The site posed a problem of mixed chemistry. Greasy side chains lay among lysines and aspartates, across helices and the loop between them, so a binder had to cover nonpolar surface without stranding polar groups. The target was an ArnR1-like winged helix-turn-helix domain-containing protein, and the binder a nanobody, numbered sequentially rather than by an antibody scheme. All structures and binding outcomes here were predicted, not measured.

Target sequence: MIIVNLDLELFRSILVAVKKAPSSIVKNNYSIRFDGVHPTTTDYHIHWLIQEGFLAAIDPEYKDREYDYINIELTPKGRQLLDLLTNQDNFEKARAILEDSAIPMTLDALLSVFMKQ

Starting nanobody: QVQLVESGGGLVQAGGSLRLSCAASGRTVDDLITGWFRQAPGKERDIVAAIDGGGGSTYYADSVKGRFTISRDNAKNTVYLQMNSLKPEDTAVYYCNAIGYDIDTDDIINSWGQGTQVTVSS

In silico complex, binder last:
Amino acid sequence: MIIVNLDLELFRSILVAVKKAPSSIVKNNYSIRFDGVHPTTTDYHIHWLIQEGFLAAIDPEYKDREYDYINIELTPKGRQLLDLLTNQDNFEKARAILEDSAIPMTLDALLSVFMKQ
Amino acid sequence: QVQLVESGGGLVQAGGSLRLSCAASGRTVDDLITGWFRQAPGKERDIVAAIDGGGGSTYYADSVKGRFTISRDNAKNTVYLQMNSLKPEDTAVYYCNAIGYDIDTDDIINSWGQGTQVTVSS
């Protein structure tokens, strides 16, 4: 999935929120919310993170809503992305790459730029 | 610090094929995200295809999907665009672009070639 016009800060905030949750608290997408950010926007970003394998979750077979993820947790690949985005120097470079890139890219592509060196 | 040189353009009749090359020097392309773009006279530069550095995942614009194939040859440090079933509307200058991060110089890489003309006659 191509990240075009997605908010890198929001991806970081979601990953931080999932990491900070005590292991005794089950996370679902409804419990991940940020002041000034529409819930639909947050849920789209959570969806991307799950689809690209940065978060693991249970997606119930039947649901009444477009996004209904439960047991959201950080994968090893998600930890790599979190570590990239929480290093301030790397975050600024990742944002510059996305802002300056004429090429549509996935979060995987962005991560690969920093990890293969 | 990567230099890109496009080649392989030319004049071809509709229905024909061409293979464009984007030869890189200064560093390897195997960890760069590389894309092909095209610009027809009086139009904006548009993405055609891209290949990422890691697993080689590809992207294609809808207008070329099924007809064009992007690939990378790491041994030759070159990215290719195979263009089949060419149409007059594919006529443009084709540019390659490479994006990456150089940990040794701490610099973002965002380099363009000078372009190669493709002309498809009916």

The starting design served as the first reference, and each variant was built on the reference of the time.

## Variant 1: position 103

The first swap was binder isoleucine 103 to tyrosine, at a CDR3 position with no steady target contact. With it, the reference was predicted to be matched, and so stayed in place. The tyrosine lay against target Phe114 and hydrogen-bonded to its backbone, but these new contacts brought no evident gain.

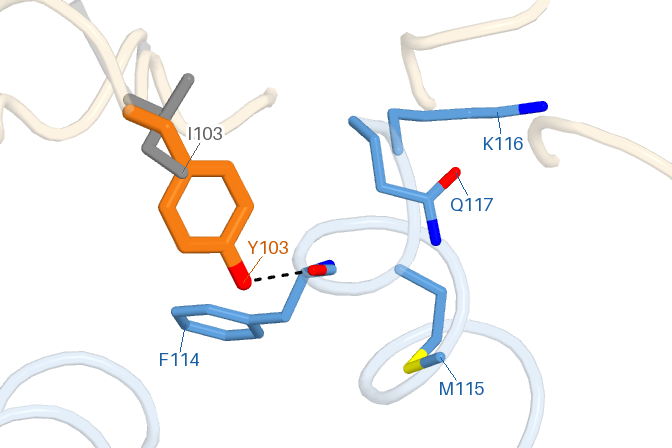
Isoleucine 103 to tyrosine near target Phe114, with the old side chain gray, the new one orange and target residues blue. Dashes in these pictures mark polar contacts in a single prediction; the text follows the consensus of the predictions, so the two can differ.

## Variant 2: position 54

Glycine 54 to serine altered a CDR2 residue that grazed target Ser112. Predicted binding stayed about level, and the swap was dropped. The serine only brushed target Ser112 and Gln117, suggesting room for a small side chain but little for it to do.

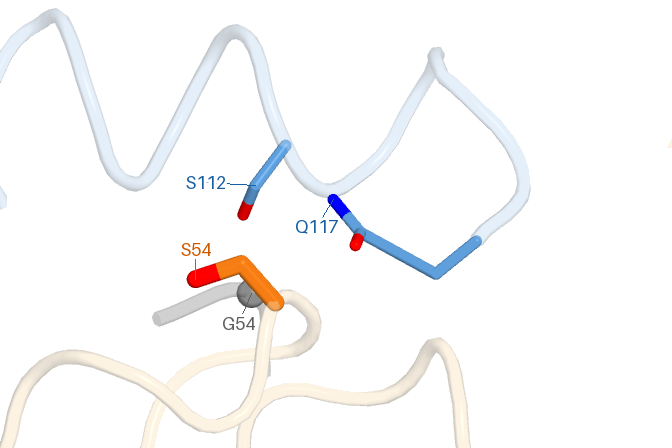
Glycine 54 to serine, with target Ser112 and Gln117.

## Variant 3: positions 33 and 108

Isoleucine 33 to valine came with isoleucine 108 to valine. In CDR1, Ile33 had rested on target Ile103, Met105, Ala109 and Val113; in CDR3, Ile108 had met target Lys93 and Ile97. The pair roughly preserved predicted binding and was not kept. The valines retained these contacts except that of position 33 with target Val113, so slight shortening seemed tolerable.

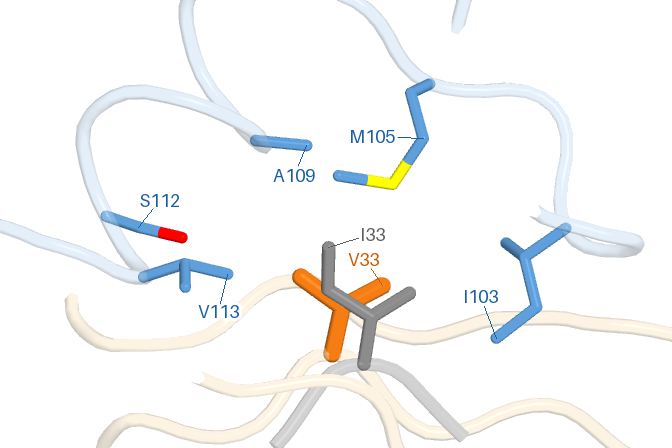
Isoleucine 33 to valine, with target Ile103, Met105, Ala109 and Val113.

## Variant 4: position 100

Glycine 100 to proline changed a CDR3 residue in light contact with target Ile97 and Val113. The reference was predicted to be much the better binder, and the variant could not be docked reliably. Proline restricts the backbone and removes its amide hydrogen, either of which might have distorted the loop.

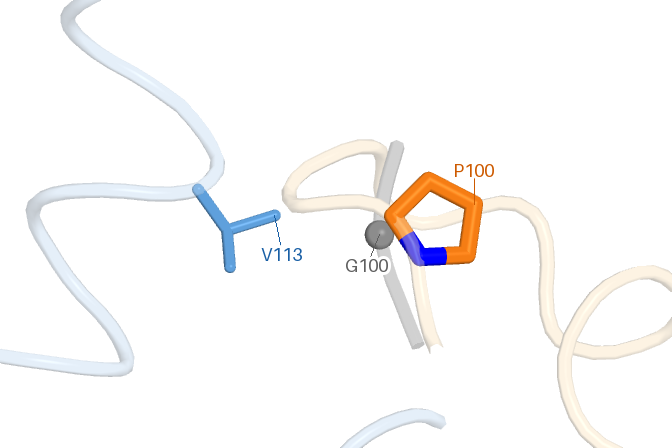
Glycine 100 to proline, laid onto the reference's pose, with target Val113.

## Variant 5: positions 33 and 97

Isoleucine 33 to phenylalanine accompanied asparagine 97 to methionine. Binder Ile33 had covered the nonpolar patch around target Ile103, which Asn97 only skimmed. Predicted binding fell sharply, leaving no trustworthy binding mode. The added bulk may have crowded that patch, though neither swap could be blamed individually.

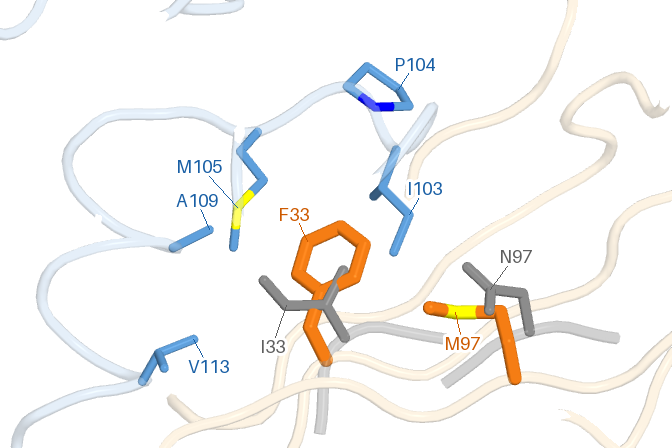
Isoleucine 33 to phenylalanine and asparagine 97 to methionine, with target Ile103, Met105 and Val113.

## Variant 6: position 97

Asparagine 97 to phenylalanine, by itself, replaced that glancing CDR3 contact with target Ile103. The swap greatly loosened predicted binding, and the complex became uncertain. Light contact apparently did not mean spare room, or the polar amide had a role that a ring could not fill.

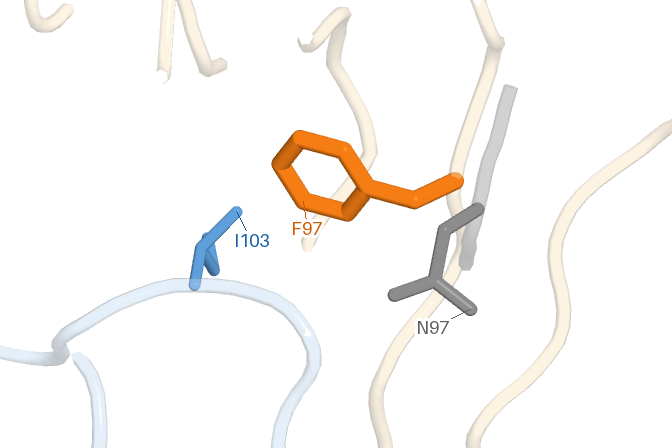
Asparagine 97 to phenylalanine, with target Ile103.

## Variant 7: positions 27 and 101

Arginine 27 to threonine was combined with tyrosine 101 to isoleucine. Arg27 in CDR1 had no lasting target contact, while Tyr101 in CDR3 leaned on target Lys93 and Phe114. The variant was predicted to outperform the reference, and replaced it.

Thr27 remained out of contact. Ile101 kept the tyrosine's partners and added target Ile97 and Val113, while binder Ile108 lost target Ile97. A branched aliphatic chain plausibly fitted between these nonpolar residues better than a flat ring, but the swaps were never separated.

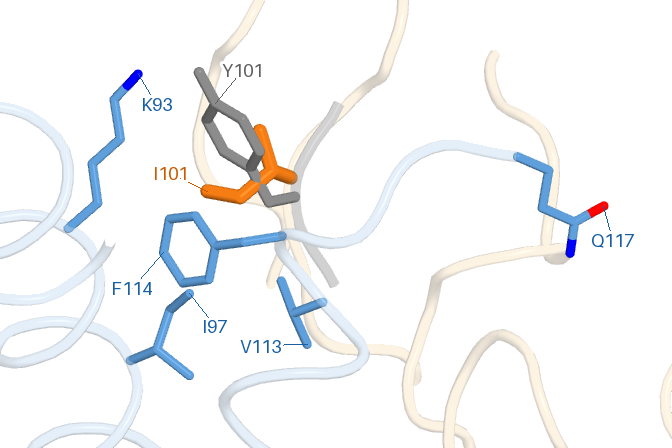
Tyrosine 101 to isoleucine, with target Lys93, Ile97, Val113 and Phe114.

## Variant 8: position 33

Isoleucine 33 to leucine moved the branch of the side chain resting on target Ile103, Met105, Ala109 and Val113. Predicted binding went up, and this became the reference.

Leu33 kept those partners apart from target Val113, a contact that reappeared in later models. Binder Ile108 regained target Ile97 as Ile101 lost it, and binder Ile47 lost target Ile103. With size unchanged, shape was the likely cause, although the contacts did not explain the gain.

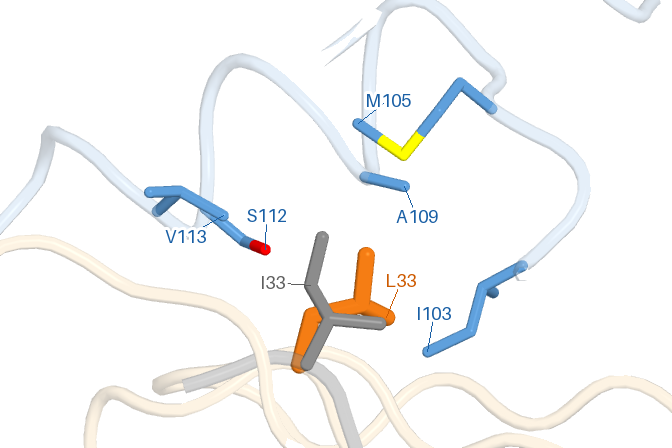
Isoleucine 33 to leucine, with target Ile103, Met105, Ala109 and Val113.

## Variant 9: positions 31 and 101

Aspartate 31 to serine joined isoleucine 101 to glycine. Asp31 in CDR1 had lightly touched the target's end, from Ser112 to Gln117, and Ile101 had nestled against target Lys93, Val113 and Phe114. Together they weakened predicted binding severely, with no dependable docking. Removing the nonpolar side chain at 101 was the likelier cause, though not an isolated one.

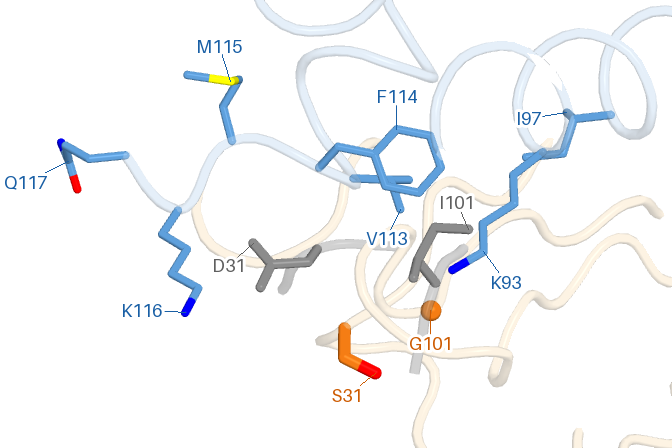
Isoleucine 101 to glycine and aspartate 31 to serine, with target Lys93, Val113, Phe114 and Lys116.

## Variant 10: positions 35 and 100

Glycine 35 to leucine and glycine 100 to methionine added side chains where the binder had just grazed target Ile103 and Val113, respectively. The reference remained far ahead in predicted binding, and the variant had no credible placement. Either glycine may have provided necessary clearance or backbone freedom.

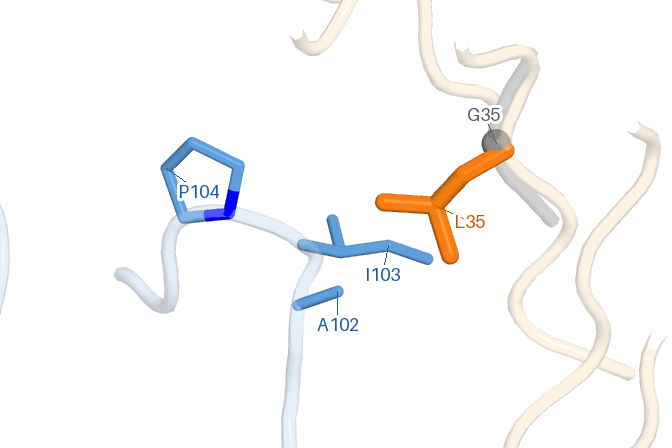
Glycine 35 to leucine, laid onto the reference's pose, with target Ala102, Ile103 and Pro104.

## Variant 11: positions 31 and 53

Aspartate 31 to valine was paired with glycine 53 to glutamine. Asp31 had skimmed the target's last residues, and the backbone of Gly53 in CDR2 had hydrogen-bonded to target Ser112. Predicted binding dropped steeply, and no convincing complex emerged. A side chain at 53 might have obstructed that close approach, but the valine could also have contributed.

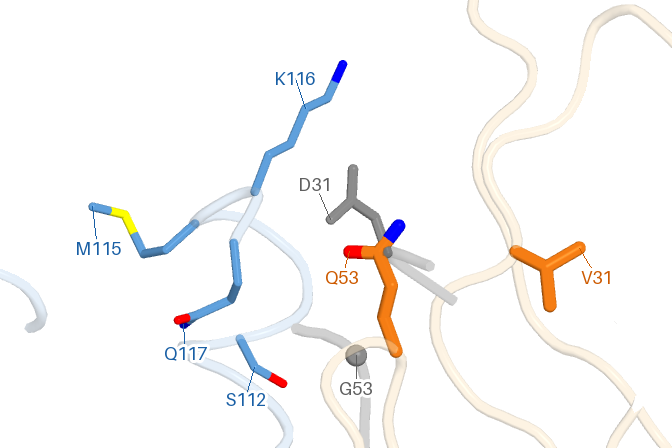
Glycine 53 to glutamine and aspartate 31 to valine, with target Ser112 and Lys116.

## Variant 12: positions 99 and 101

Isoleucine 99 to valine came with isoleucine 101 to glutamine. Ile99 had sat against target Ile97, Ser101 and Ile103, and Ile101 against target Lys93, Val113 and Phe114. The swaps loosened predicted binding greatly and left the pose unresolved. Shortening one side chain and making the other polar probably weakened CDR3's nonpolar face.

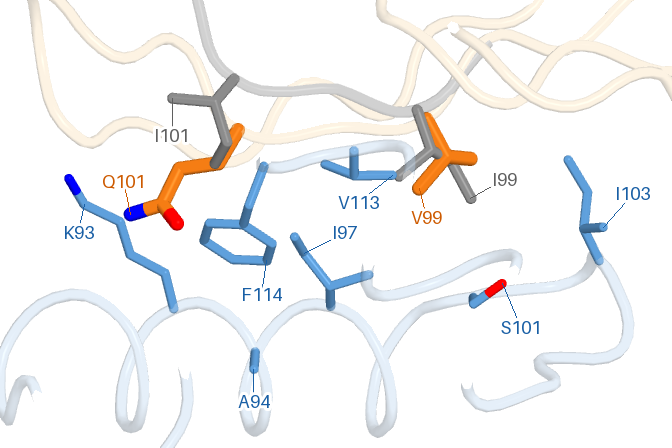
Isoleucine 101 to glutamine and isoleucine 99 to valine, laid onto the reference's pose, with target Ile97, Ile103, Val113 and Phe114.

## Variant 13: position 110

Asparagine 110 to aspartate changed a CDR3 residue that hydrogen-bonded to the backbone of target Asp100. The reference was predicted to be the better binder. The bond disappeared, leaving only slight contact. Aspartate lacks the amide's hydrogen donor and brought negative charge near an acidic residue, which probably explained the loss. Binder Asp106 also moved away from the like-charged target Asp89, without rescuing the variant.

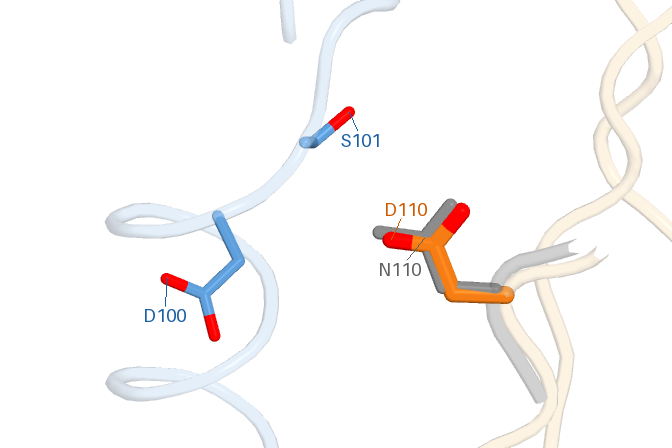
Asparagine 110 to aspartate, with target Asp100 and Ser101.

## Variant 14: positions 50 and 106

Alanine 50 to tyrosine accompanied aspartate 106 to tryptophan. Ala50 in CDR2 had brushed target Ile103. Asp106 in CDR3, although near target Asp89, had formed a salt bridge and a backbone hydrogen bond with target Lys93. Predicted binding went far down, with no reliable pose. Crowding at 50, loss of the charge pair, or both could have been responsible.

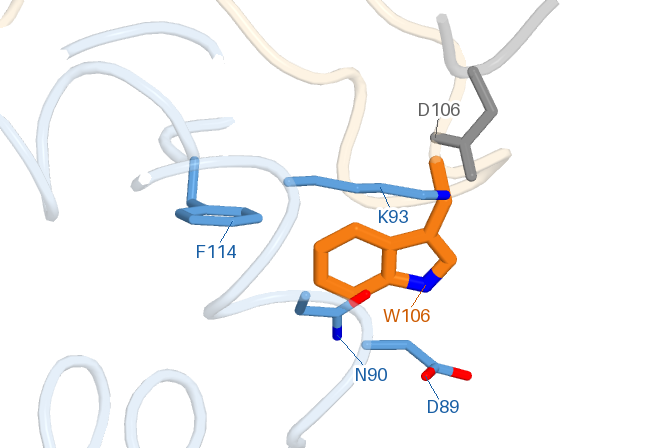
Aspartate 106 to tryptophan, with target Asp89, Lys93 and Phe114.

## Variant 15: positions 31 and 50

Aspartate 31 to tryptophan and alanine 50 to leucine enlarged residues in slight contact with the target's end and its Ile103, respectively. The pair loosened predicted binding and was dropped.

Trp31 lay against target Met115 and Lys116, and Leu50 against target Ile103. Other contacts formed too, including a hydrogen bond from binder Asn97 to target Ser101. However, Leu33 lost target Ile103 and Met105, and framework Phe37 lost target Ala102. The new bulk seemed to displace better contacts than it supplied.

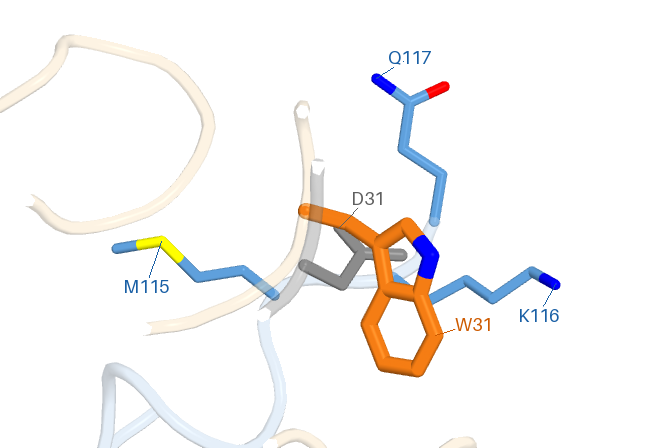
Aspartate 31 to tryptophan, with target Met115, Lys116 and Gln117.

## Variant 16: positions 30 and 59

Aspartate 30 to serine was combined with tyrosine 59 to arginine. Asp30 in CDR1 had no steady target partner, and Tyr59 in CDR2 by now only grazed target Pro104. The variant was predicted to outperform the reference, and both swaps were carried forward.

Ser30 stayed clear of the target. Arg59 hydrogen-bonded to the backbone of target Pro104 and lay along Thr106. A long, flexible donor suits an exposed loop carbonyl, making arginine the likelier contributor, though it was not tried alone.

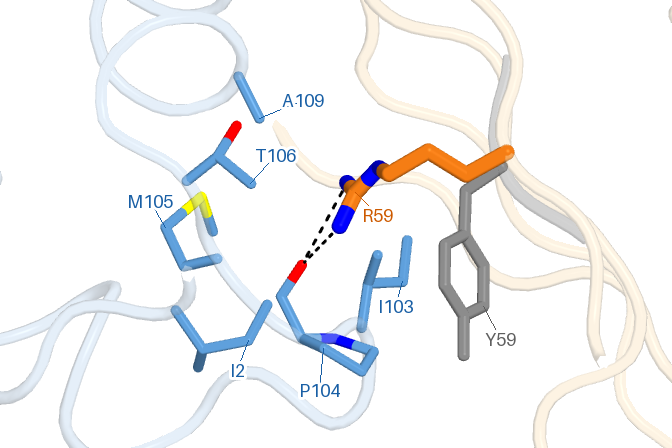
Tyrosine 59 to arginine, with target Pro104, Met105 and Thr106.

## Variant 17: position 97

Asparagine 97 to isoleucine replaced a residue lightly touching target Ala102 and Ile103. Predicted binding fell a long way.

The isoleucine settled against target Ile103, binder Arg45 reached target Ala102, and Arg59 formed a salt bridge with target Asp108. Yet Leu33 lost target Ile103 and Met105, and framework Ile47 lost target Pro104. Considered alongside phenylalanine and methionine here, this suggested that a hydrophobic replacement disturbed how the target loop was seated.

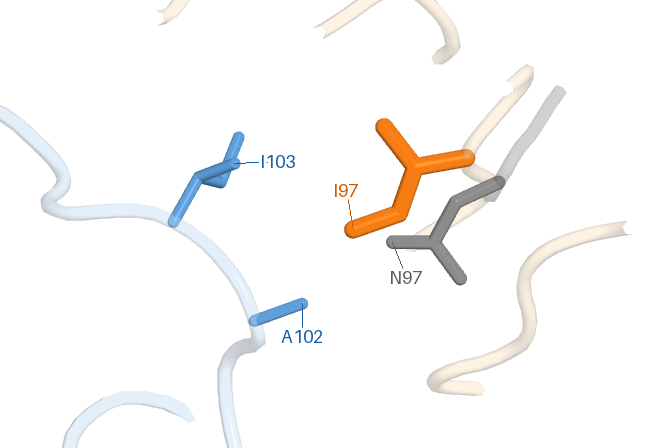
Asparagine 97 to isoleucine, with target Ala102 and Ile103.

## Variant 18: positions 53 and 106

Glycine 53 to tyrosine came with aspartate 106 to phenylalanine. Gly53 had made a backbone hydrogen bond to target Ser112, and Asp106 a backbone bond and salt bridge to target Lys93. The swaps greatly weakened predicted binding.

Tyr53 rested on target Ser112 and Lys116 without the hydrogen bond, and Phe106 kept only its backbone bond. Leu33 lost target Ala109 and Val113. The rings apparently could not replace the polar links, though each swap's share remained unknown.

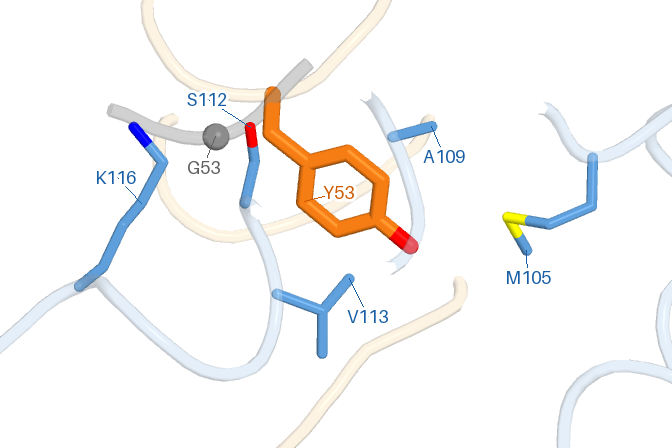
Glycine 53 to tyrosine, with target Ala109, Ser112, Val113 and Lys116.

## Variant 19: position 101

Isoleucine 101 to leucine reshaped the side chain meeting target Lys93, Val113 and Phe114. The variant was predicted to match the reference, which was retained. Leu101 kept only target Phe114, and Leu33 lost target Val113. Nonpolar bulk against Phe114 seemed to matter more than exact branching.

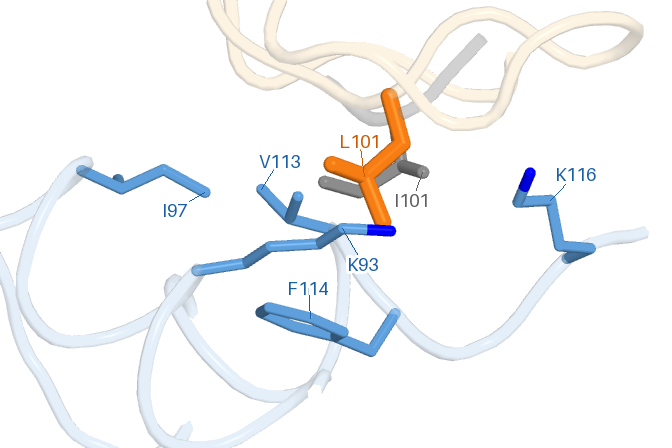
Isoleucine 101 to leucine, with target Lys93, Val113 and Phe114.

## What the predictions favored

The best design overall was variant 16, carrying Thr27, Ser30, Leu33, Arg59 and Ile101. It had a confidently modelled interface and was predicted to bind far better than the start.

Final nanobody: QVQLVESGGGLVQAGGSLRLSCAASGTTVSDLLTGWFRQAPGKERDIVAAIDGGGGSTRYADSVKGRFTISRDNAKNTVYLQMNSLKPEDTAVYYCNAIGIDIDTDDIINSWGQGTQVTVSS

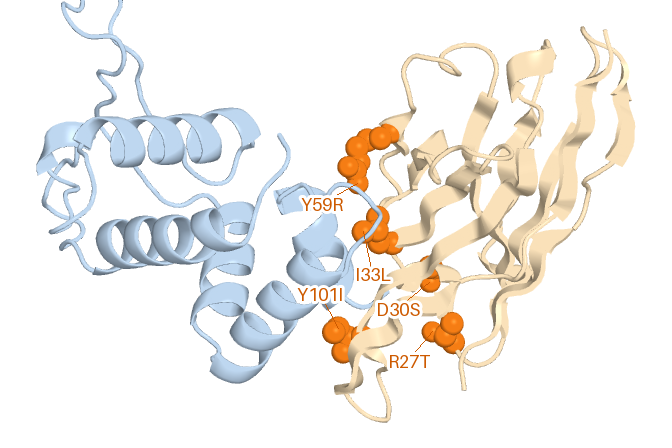
The final complex, with the target pale blue, the binder pale orange and side chains that differ from the start as orange spheres.

The predictions favored medium-sized aliphatic side chains over the target's nonpolar surface: leucine at binder position 33 against target Ile103, Met105, Ala109 and Val113, and isoleucine or leucine at 101 against target Phe114. Binder Ile99 and Ile108 covered target Ile97. Framework Phe37, Ile47 and Trp112, never varied, cradled the target loop from Ala102 to Pro104.

Around that core, the models favored polar links, mostly involving backbone: binder Gly53 to target Ser112, Arg59 to target Pro104, Asn110 to target Asp100, and the salt bridge from Asp106 to target Lys93. Of these, only Asn110 was tested alone.

The clearest things to avoid were hydrophobic replacements for binder Asn97, proline at 100 and aspartate at 110. Paired swaps also cautioned against bulk at 35, 50 and 53, glycine or glutamine at 101, and aromatics at 106. New contacts counted for little in the predictions when they came at the cost of Leu33's place on the target's nonpolar patch.